Biochemist: The target is a NUDIX domain-containing protein from an unclassified Micromonospora.

Target sequence: MTRVRAAAGVLLRDQTGRVLLVHPVYKDVWEVPGATVEPDESPADACTREIREELGLSIPAGALLCVDWVPASPPWDGGLMFVFDGGVLTADQIAAMRLCPDELDGFQFVEPGRLDEVLIPDWLGGSP

Starting nanobody, numbered sequentially like the target: EVQLVESGGGLVQAGGSLRLSCAASGSISDVYLVGWYRQAPGKQRVVVASIFDNDGTDYSNSVKGRFTISRDNAKNTVYLQMNSLKPEDTAVYYCWLVGRSGDNYWGQGTQVTVSS

Modelled complex:
């Protein structure tokens, strides 16, 4: 039986329509909030868990927006990335947001048209 | 580190106006958003107005059309112009900002009391 790694990510926007990206403390990349799916956990549950763990927010995973194959890049074995809609963050939710300091050192909201300038390619499945 | 000091609160008759100011000890041009929230006695905090780093604004439904948020980056100051004040606007108003590192800062608050 072949096993495939799964990850879940979330698209969160601010009230100006920009997309939330986070910056991990030990690599120089900007990415959507996301986590590897754990055993006995659905991708939607992983999404909700990650929002709570990394951002300190209780936001349920919304609609599934896309699934993309993320190629192997050691130590990552390759796998499926499930991207969910997280909706629009209110100012109260942004005020309550607590980045996990062991994992993240910053965030930014990026215009959708500028995502290619900031993200490492491929895992949003973006093609102009 | 940023420290915030609010001013401009006070007692005003219903229908009147006040302008709140929030002076920041550091630059506000490099932060993600600056805003105002209020807390009435026995109530939870409510964000009433926000201005984002792209100059977009957002207002709660209870103040939309009556309150206007603005900022002056050269003076590191944020303003809240409050018009057509109502008794239900009575609260302590706090200036608040969110930095790009996820840090939140807020001031000591300024009391606004609207008498009927």
């Amino acid at each position: 039986m072949t096993r495939v790694r799964a990850a879940a990510g979330v698209l969160l926007r601010d009230q100006t329509g920009r997309v939330l990206l986070v910056h991990p403390v030990y690599k120089d990349v900007w990415e959507v909030p996301g986590a590897t799916v754990e055993p006995d956990e659905s991708p939607a549950d992983a999404c909700t868990r990650e929002i709570r763990e990394e951002l300190g927010l209780s936001i349920p995973a919304g609609a599934l927006l896309c699934v993309d194959w993320v190629p192997a890049s050691p130590p990552w074995d390759g796998g499926l990335m499930f991207v969910f809609d997280g909706g629009v963050l209110t100012a109260d939710q942004i005020a309550a947001m607590r980045l996990c300091p062991d994992e993240l050192d910053g965030f930014q909201f990026v215009e959708p048209g500028r995502l290619d300038e900031v993200l490492i390619p491929d895992w949003l499945g973006g093609s102009p | 580190e940023v420290q915030l000091v609010e001013s401009g609160g006070g007692l005003v008759q219903a229908g009147g106006s006040l302008r709140l100011s929030c002076a920041a000890s550091g630059s506000i041009s490099d932060v993600y958003l600056v805003g105002w929230y209020r807390q009435a006695p026995g109530k939870q905090r409510v964000v009433v107005a926000s201005i984002f780093d792209n100059d977009g604004t957002d207002y709660s439904n209870s103040v939309k059309g009556r309150f206007t948020i603005s900022r002056d980056n050269a003076k590191n100051t944020v303003y809240l112009q409050m018009n057509s004040l109502k008794p239900e606007d009575t609260a302590v108003y706090y200036c608040w900002l969110v930095g790009r590192s996820g840090d939140n800062y807020w001031g000591q608050g300024t009391q606004v009391t609207v008498s009927s």

Structural biologist: All structures and effects here come from computation, not from experiment.

Biochemist: What does swapping the nanobody's arginine 100 to phenylalanine do?

Structural biologist: Arg100, in CDR3, makes a backbone-to-backbone hydrogen bond with the target's Phe107. Predicted affinity increases, and this variant becomes the parent. Phe100 keeps the bond and also packs against Phe107, so added aromatic contact is the likely benefit.

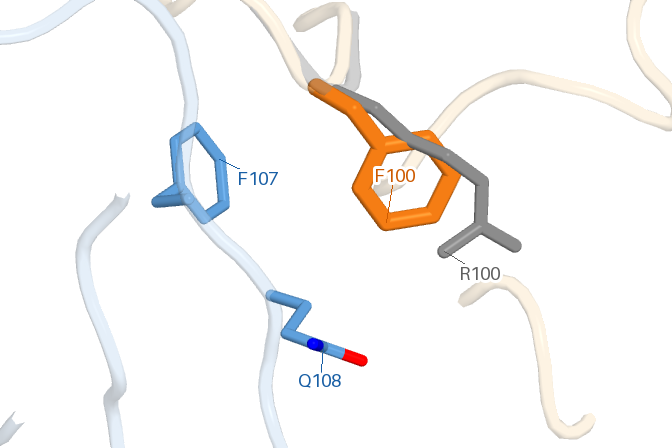
Arginine 100 to phenylalanine near the target's Phe107 and Gln108, with the old side chain gray, the new one orange and target residues blue. Here and below, any dashes link polar atoms that lie close in one sampled model; the text follows the consensus of the predictions, so the two can differ.

Biochemist: And phenylalanine 52 to tyrosine with phenylalanine 100 to aspartate?

Structural biologist: Phe52, in CDR2, rests on the target's Gln15 and Thr16, and Phe100 on its Phe107. The pair is predicted to weaken binding. Tyr52 adds contact with Asp14 and a hydrogen bond to Gln15, but Asp100 loses the Phe107 packing, which may matter more.

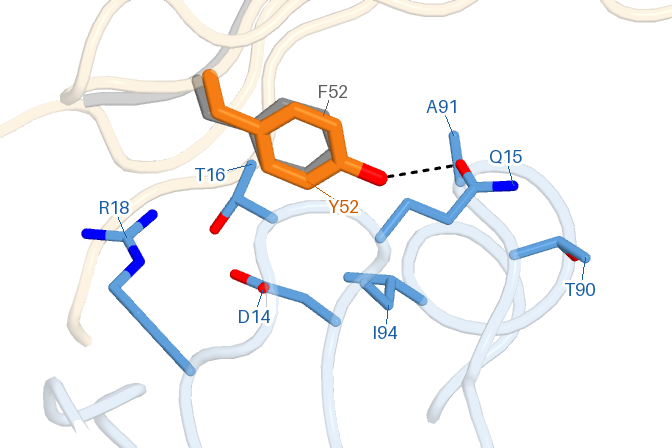
Phenylalanine 52 to tyrosine beside the target's Asp14, Gln15 and Thr16.

Biochemist: What about serine 101 to glycine?

Structural biologist: This CDR3 serine only grazes the target's Leu99, Asp105 and Gly106. Predicted affinity decreases. Glycine grazes the same residues, so the contacts offer no explanation.

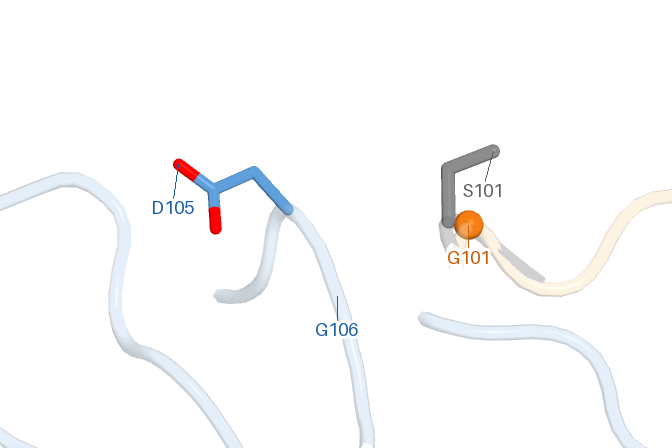
Serine 101 to glycine near the target's Asp105 and Gly106.

Biochemist: Phenylalanine 52 to tryptophan, plus serine 101 to alanine?

Structural biologist: Phe52 lies against the target's Gln15 and Thr16, while Ser101 hardly reaches the target. Predicted affinity decreases sharply, and no reliable binding arrangement emerges. Tryptophan may be too bulky here, though neither swap is isolated.

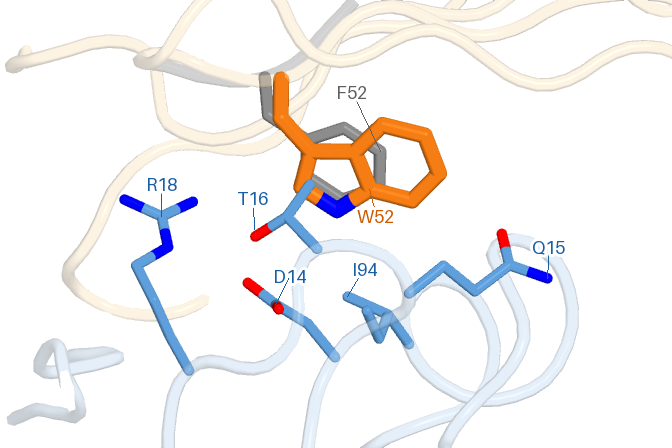
Phenylalanine 52 to tryptophan by the target's Asp14, Gln15 and Thr16.

Biochemist: Suppose phenylalanine 52 to tyrosine comes with phenylalanine 100 to glycine.

Structural biologist: Those rings cover the target's Gln15 and Thr16, and its Phe107, respectively. This is predicted to weaken binding. Tyr52 hydrogen-bonds to Gln15, while Gly100 retains only the backbone bond. Lost Phe107 packing is again a plausible cost.

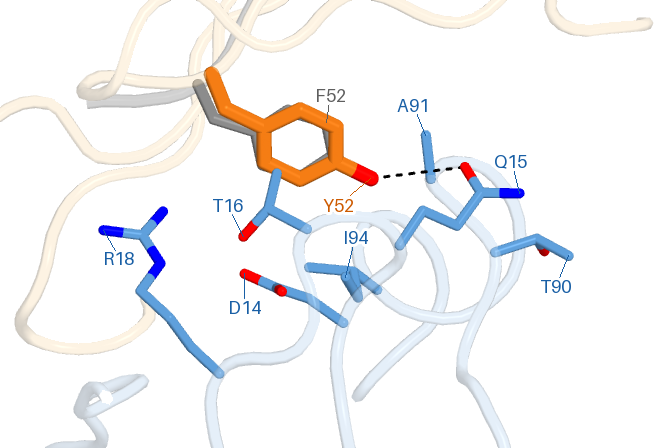
Phenylalanine 52 to tyrosine among the target's Asp14, Gln15 and Thr16.

Biochemist: How about aspartate 53 to lysine and asparagine 104 to histidine?

Structural biologist: Asp53, in CDR2, forms a salt bridge with the target's Arg18; Asn104, in CDR3, brushes its Ala95, Met97 and Arg98. Predicted affinity decreases greatly, leaving the complex uncertain. I suspect lysine, which replaces an attraction with two neighboring positive charges.

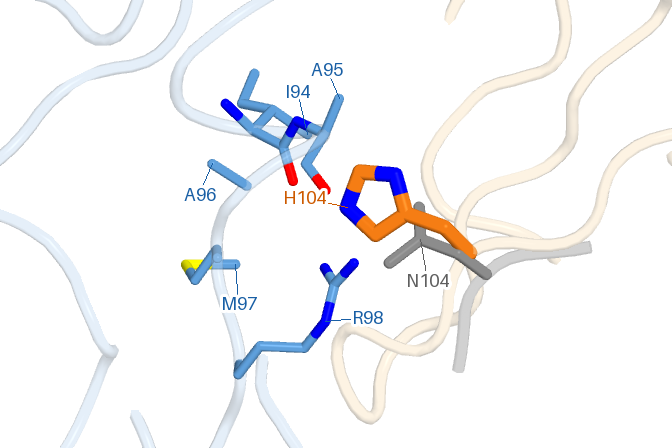
Asparagine 104 to histidine, laid onto the parent's pose near the target's Ala95, Met97 and Arg98.

Biochemist: And asparagine 104 to tyrosine alone?

Structural biologist: From that same light contact, the swap is predicted to weaken binding. Yet tyrosine packs on the target's Ala95 and hydrogen-bonds to the backbone of Ile94 and Met97. These gains leave the result unexplained.

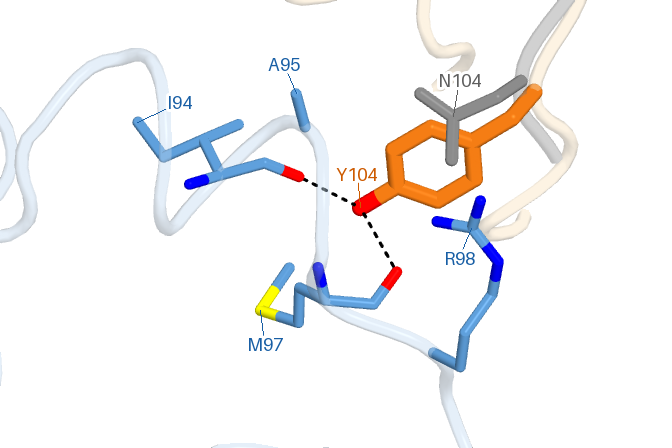
Asparagine 104 to tyrosine beside the target's Ile94, Ala95 and Met97.

Biochemist: What of leucine 33 to isoleucine with valine 98 to arginine?

Structural biologist: Leu33, in CDR1, and Val98, in CDR3, both touch the target's Ile94, and Val98 also meets Phe107. Predicted affinity increases, making this the parent. Ile33 only skims Ile94, but the nanobody's Arg98 packs on it and hydrogen-bonds to the backbone of Ile94, Ala95 and Met97. Phe52 gains contact with the target's Asp14, and Phe100 with its Gln108. Arginine's reach may help at this helix end, but the credit belongs to the pair.

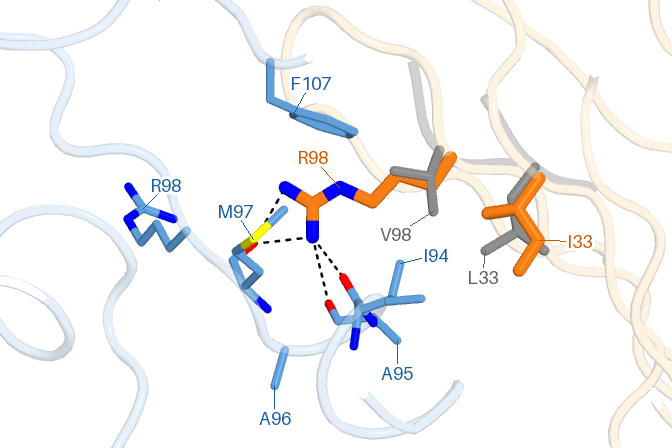
Valine 98 to arginine and leucine 33 to isoleucine around the target's Ile94, Ala95 and Met97.

Biochemist: Glycine 99 to alanine, with serine 101 to glutamate?

Structural biologist: These CDR3 residues lightly touch the target's Phe107 and Asp105, respectively. Predicted affinity is essentially unchanged, so the parent stays. Alanine still just brushes Phe107, and glutamate finds no lasting partner.

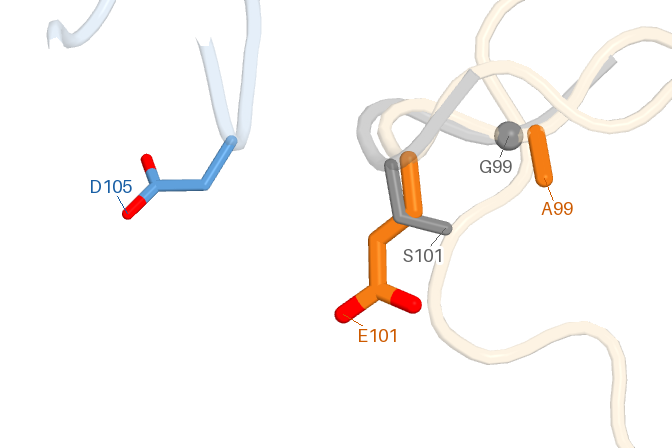
Glycine 99 to alanine and serine 101 to glutamate near the target's Asp105.

Biochemist: Isoleucine 33 to tyrosine and phenylalanine 52 to tryptophan?

Structural biologist: Ile33 skims the target's Ile94, and Phe52 spans its Asp14, Gln15 and Thr16. Together they are predicted to weaken binding severely, with no dependable docking. Both add bulk, so crowding is plausible.

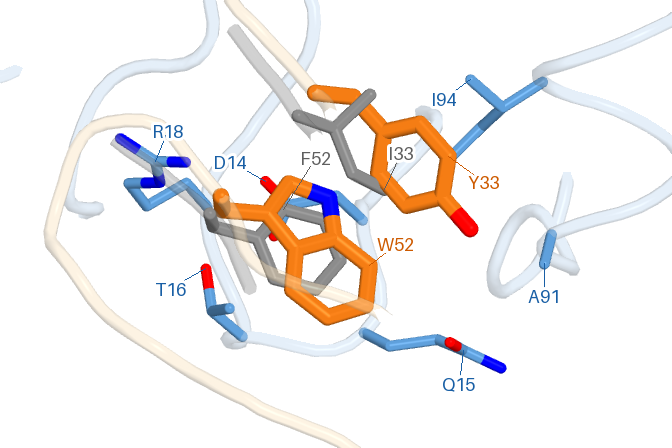
Isoleucine 33 to tyrosine and phenylalanine 52 to tryptophan near the target's Asp14, Gln15, Thr16 and Ile94.

Biochemist: What happens with asparagine 54 to histidine?

Structural biologist: Asn54, in CDR2, hydrogen-bonds to the target's Thr16 and packs against Thr16 and Arg18. Predicted affinity decreases. Histidine keeps those contacts, but the nanobody's Phe52 loses its packing on Gln15, perhaps because the larger residue shifts the loop.

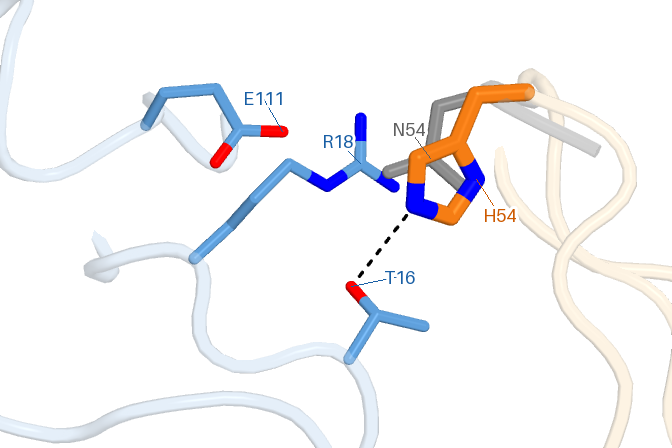
Asparagine 54 to histidine beside the target's Thr16 and Arg18.

Biochemist: And phenylalanine 52 to tyrosine with glycine 56 to proline?

Structural biologist: Phe52 covers the target's Asp14 through Thr16, which nearby Gly56 just reaches. The variant is predicted to weaken binding. Tyr52 adds a Gln15 hydrogen bond and Ile94 contact, and Pro56 packs on Thr16. However, the nanobody's Asn54 moves its hydrogen bond from Thr16 to Arg18 and stops packing on Arg18, suggesting a disturbed loop.

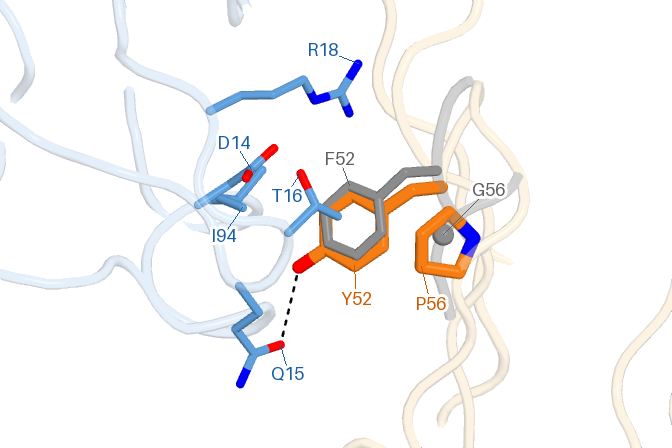
Phenylalanine 52 to tyrosine and glycine 56 to proline by the target's Gln15, Thr16 and Arg18.

Biochemist: Aspartate 53 to tyrosine, plus phenylalanine 100 to leucine?

Structural biologist: Asp53 pairs with the target's Arg18, and Phe100 lies on its Phe107 and Gln108. Predicted affinity decreases steeply, and the binding mode is unresolved. Losing either the charge or the ring could be responsible.

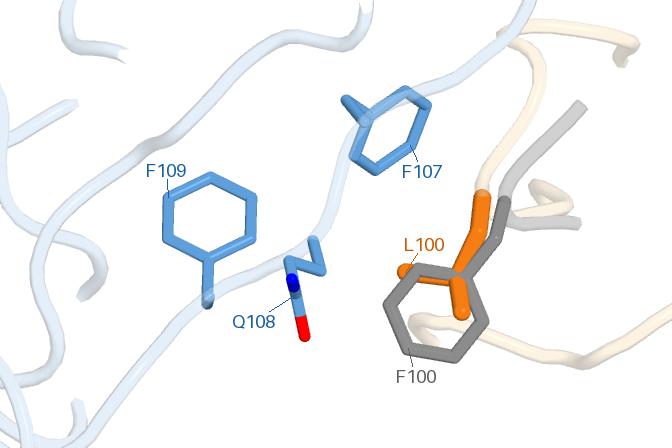
Phenylalanine 100 to leucine, laid onto the parent's pose near the target's Phe107 and Gln108.

Biochemist: What about the nanobody's arginine 98 to leucine?

Structural biologist: That arginine packs on the target's Ile94 and bonds to the surrounding backbone. Predicted affinity holds about level, and the parent is retained. Leucine gives up those bonds but packs on Ile94 and Phe107, while the framework's Tyr37 gains a hydrogen bond to the target's Ala91 backbone. Hydrophobic contact can apparently compensate.

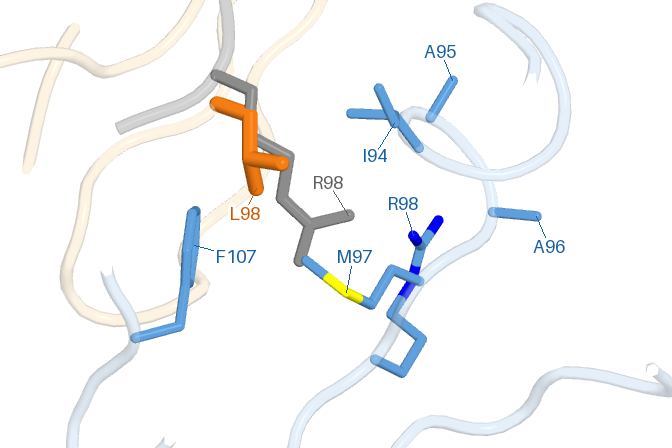
Arginine 98 to leucine near the target's Ile94 and Phe107.

Biochemist: Tyrosine 32 to glutamine with arginine 98 to asparagine?

Structural biologist: Tyr32, in CDR1, hydrogen-bonds to the target's Asp14 and packs on it, Ile94, Phe107 and Phe109; the arginine also covers Ile94. The swaps are predicted to weaken binding drastically, and no convincing complex forms. Smaller polar side chains probably cover this hydrophobic patch poorly.

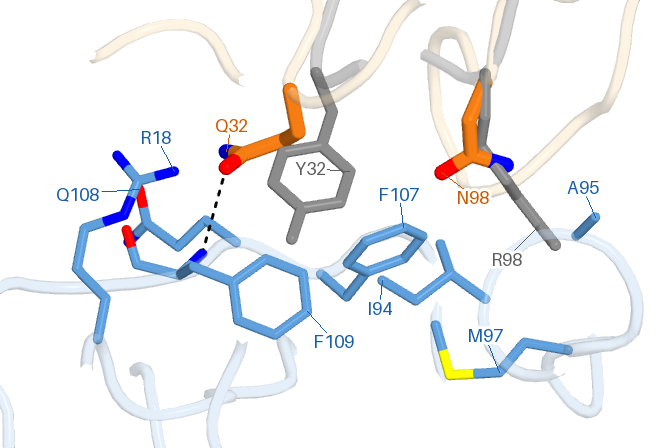
Tyrosine 32 to glutamine and arginine 98 to asparagine around the target's Ile94, Phe107 and Phe109.

Biochemist: Aspartate 53 to tyrosine with glycine 99 to valine?

Structural biologist: Asp53 has its bridge to the target's Arg18, and Gly99 grazes its Phe107. Predicted affinity decreases heavily, without a trustworthy placement. Every variant lacking Asp53 behaves this way, which implicates the salt bridge, although each carries a second swap.

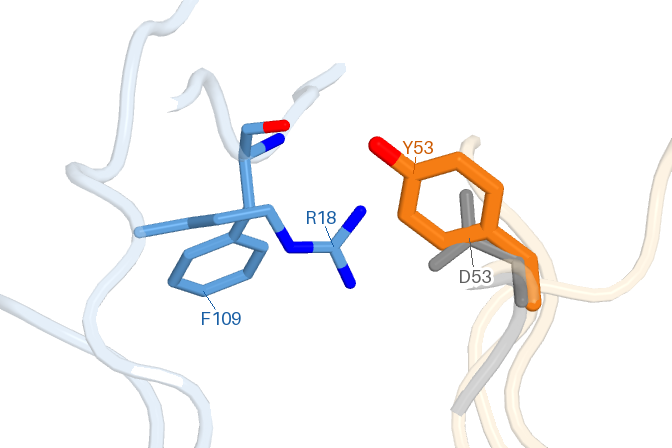
Aspartate 53 to tyrosine, laid onto the parent's pose near the target's Arg18 and Phe109.

Biochemist: And phenylalanine 100 to tyrosine with glycine 102 to threonine?

Structural biologist: Phe100 packs on the target's Phe107 and Gln108 and bonds to the Phe107 backbone; Gly102, also in CDR3, brushes Phe107. This pair is predicted to strengthen binding and becomes the parent. Tyr100 keeps the packing without the backbone bond, and Thr102 has no stable contact. The nanobody's Asp103 gains a salt bridge with the target's Arg98, so the benefit may come indirectly through loop shape.

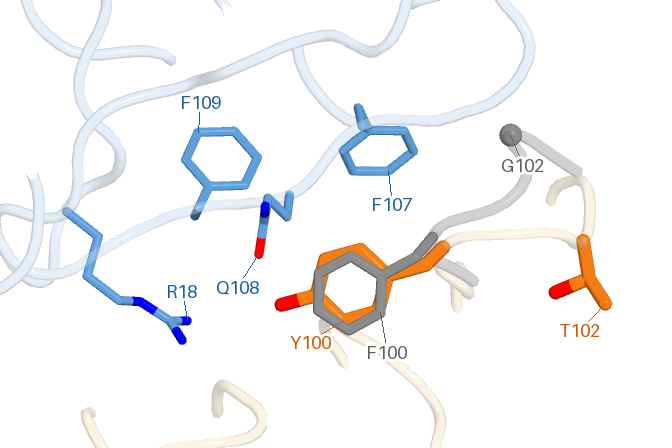
Phenylalanine 100 to tyrosine and glycine 102 to threonine near the target's Phe107 and Gln108.

Biochemist: Which design is best overall?

Structural biologist: That one, carrying Ile33, Arg98, Tyr100 and Thr102. Its predicted affinity is far above the starting nanobody's, and its interface is modelled with confidence.

Final sequence: EVQLVESGGGLVQAGGSLRLSCAASGSISDVYIVGWYRQAPGKQRVVVASIFDNDGTDYSNSVKGRFTISRDNAKNTVYLQMNSLKPEDTAVYYCWLRGYSTDNYWGQGTQVTVSS

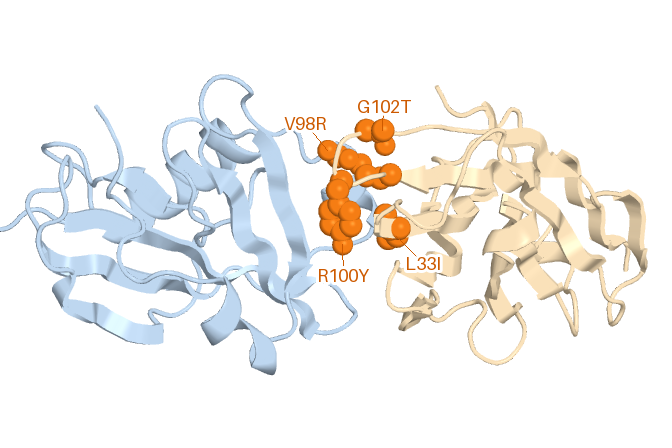
The final complex, with the target pale blue, the nanobody pale orange and side chains that differ from the start as orange spheres.

Biochemist: So what does this target want from a binder?

Structural biologist: The predictions favor covering its Ile94, Phe107 and Phe109 patch with binder tyrosine at 32, an aromatic ring at 100, and arginine or leucine at 98. Around the target's Asp14 to Arg18, they favor binder Phe52, Asn54 and especially a negative charge at 53. Throughout, from start to finish, binder Asp58 at the target's Gln15 and Trp96 on its Ala91 and Ala95 are left unswapped; both contribute contacts to the final interface, as does Asp103 opposite the target's Arg98.

They disfavor glycine at binder position 101, histidine at 54 and tyrosine at 104. On the evidence of paired swaps, they also argue against larger rings at 52, removing Asp53, losing the ring at 100, and shrinking 32 and 98 to small polar residues. Extra hydrogen bonds alone do not reliably raise predicted affinity.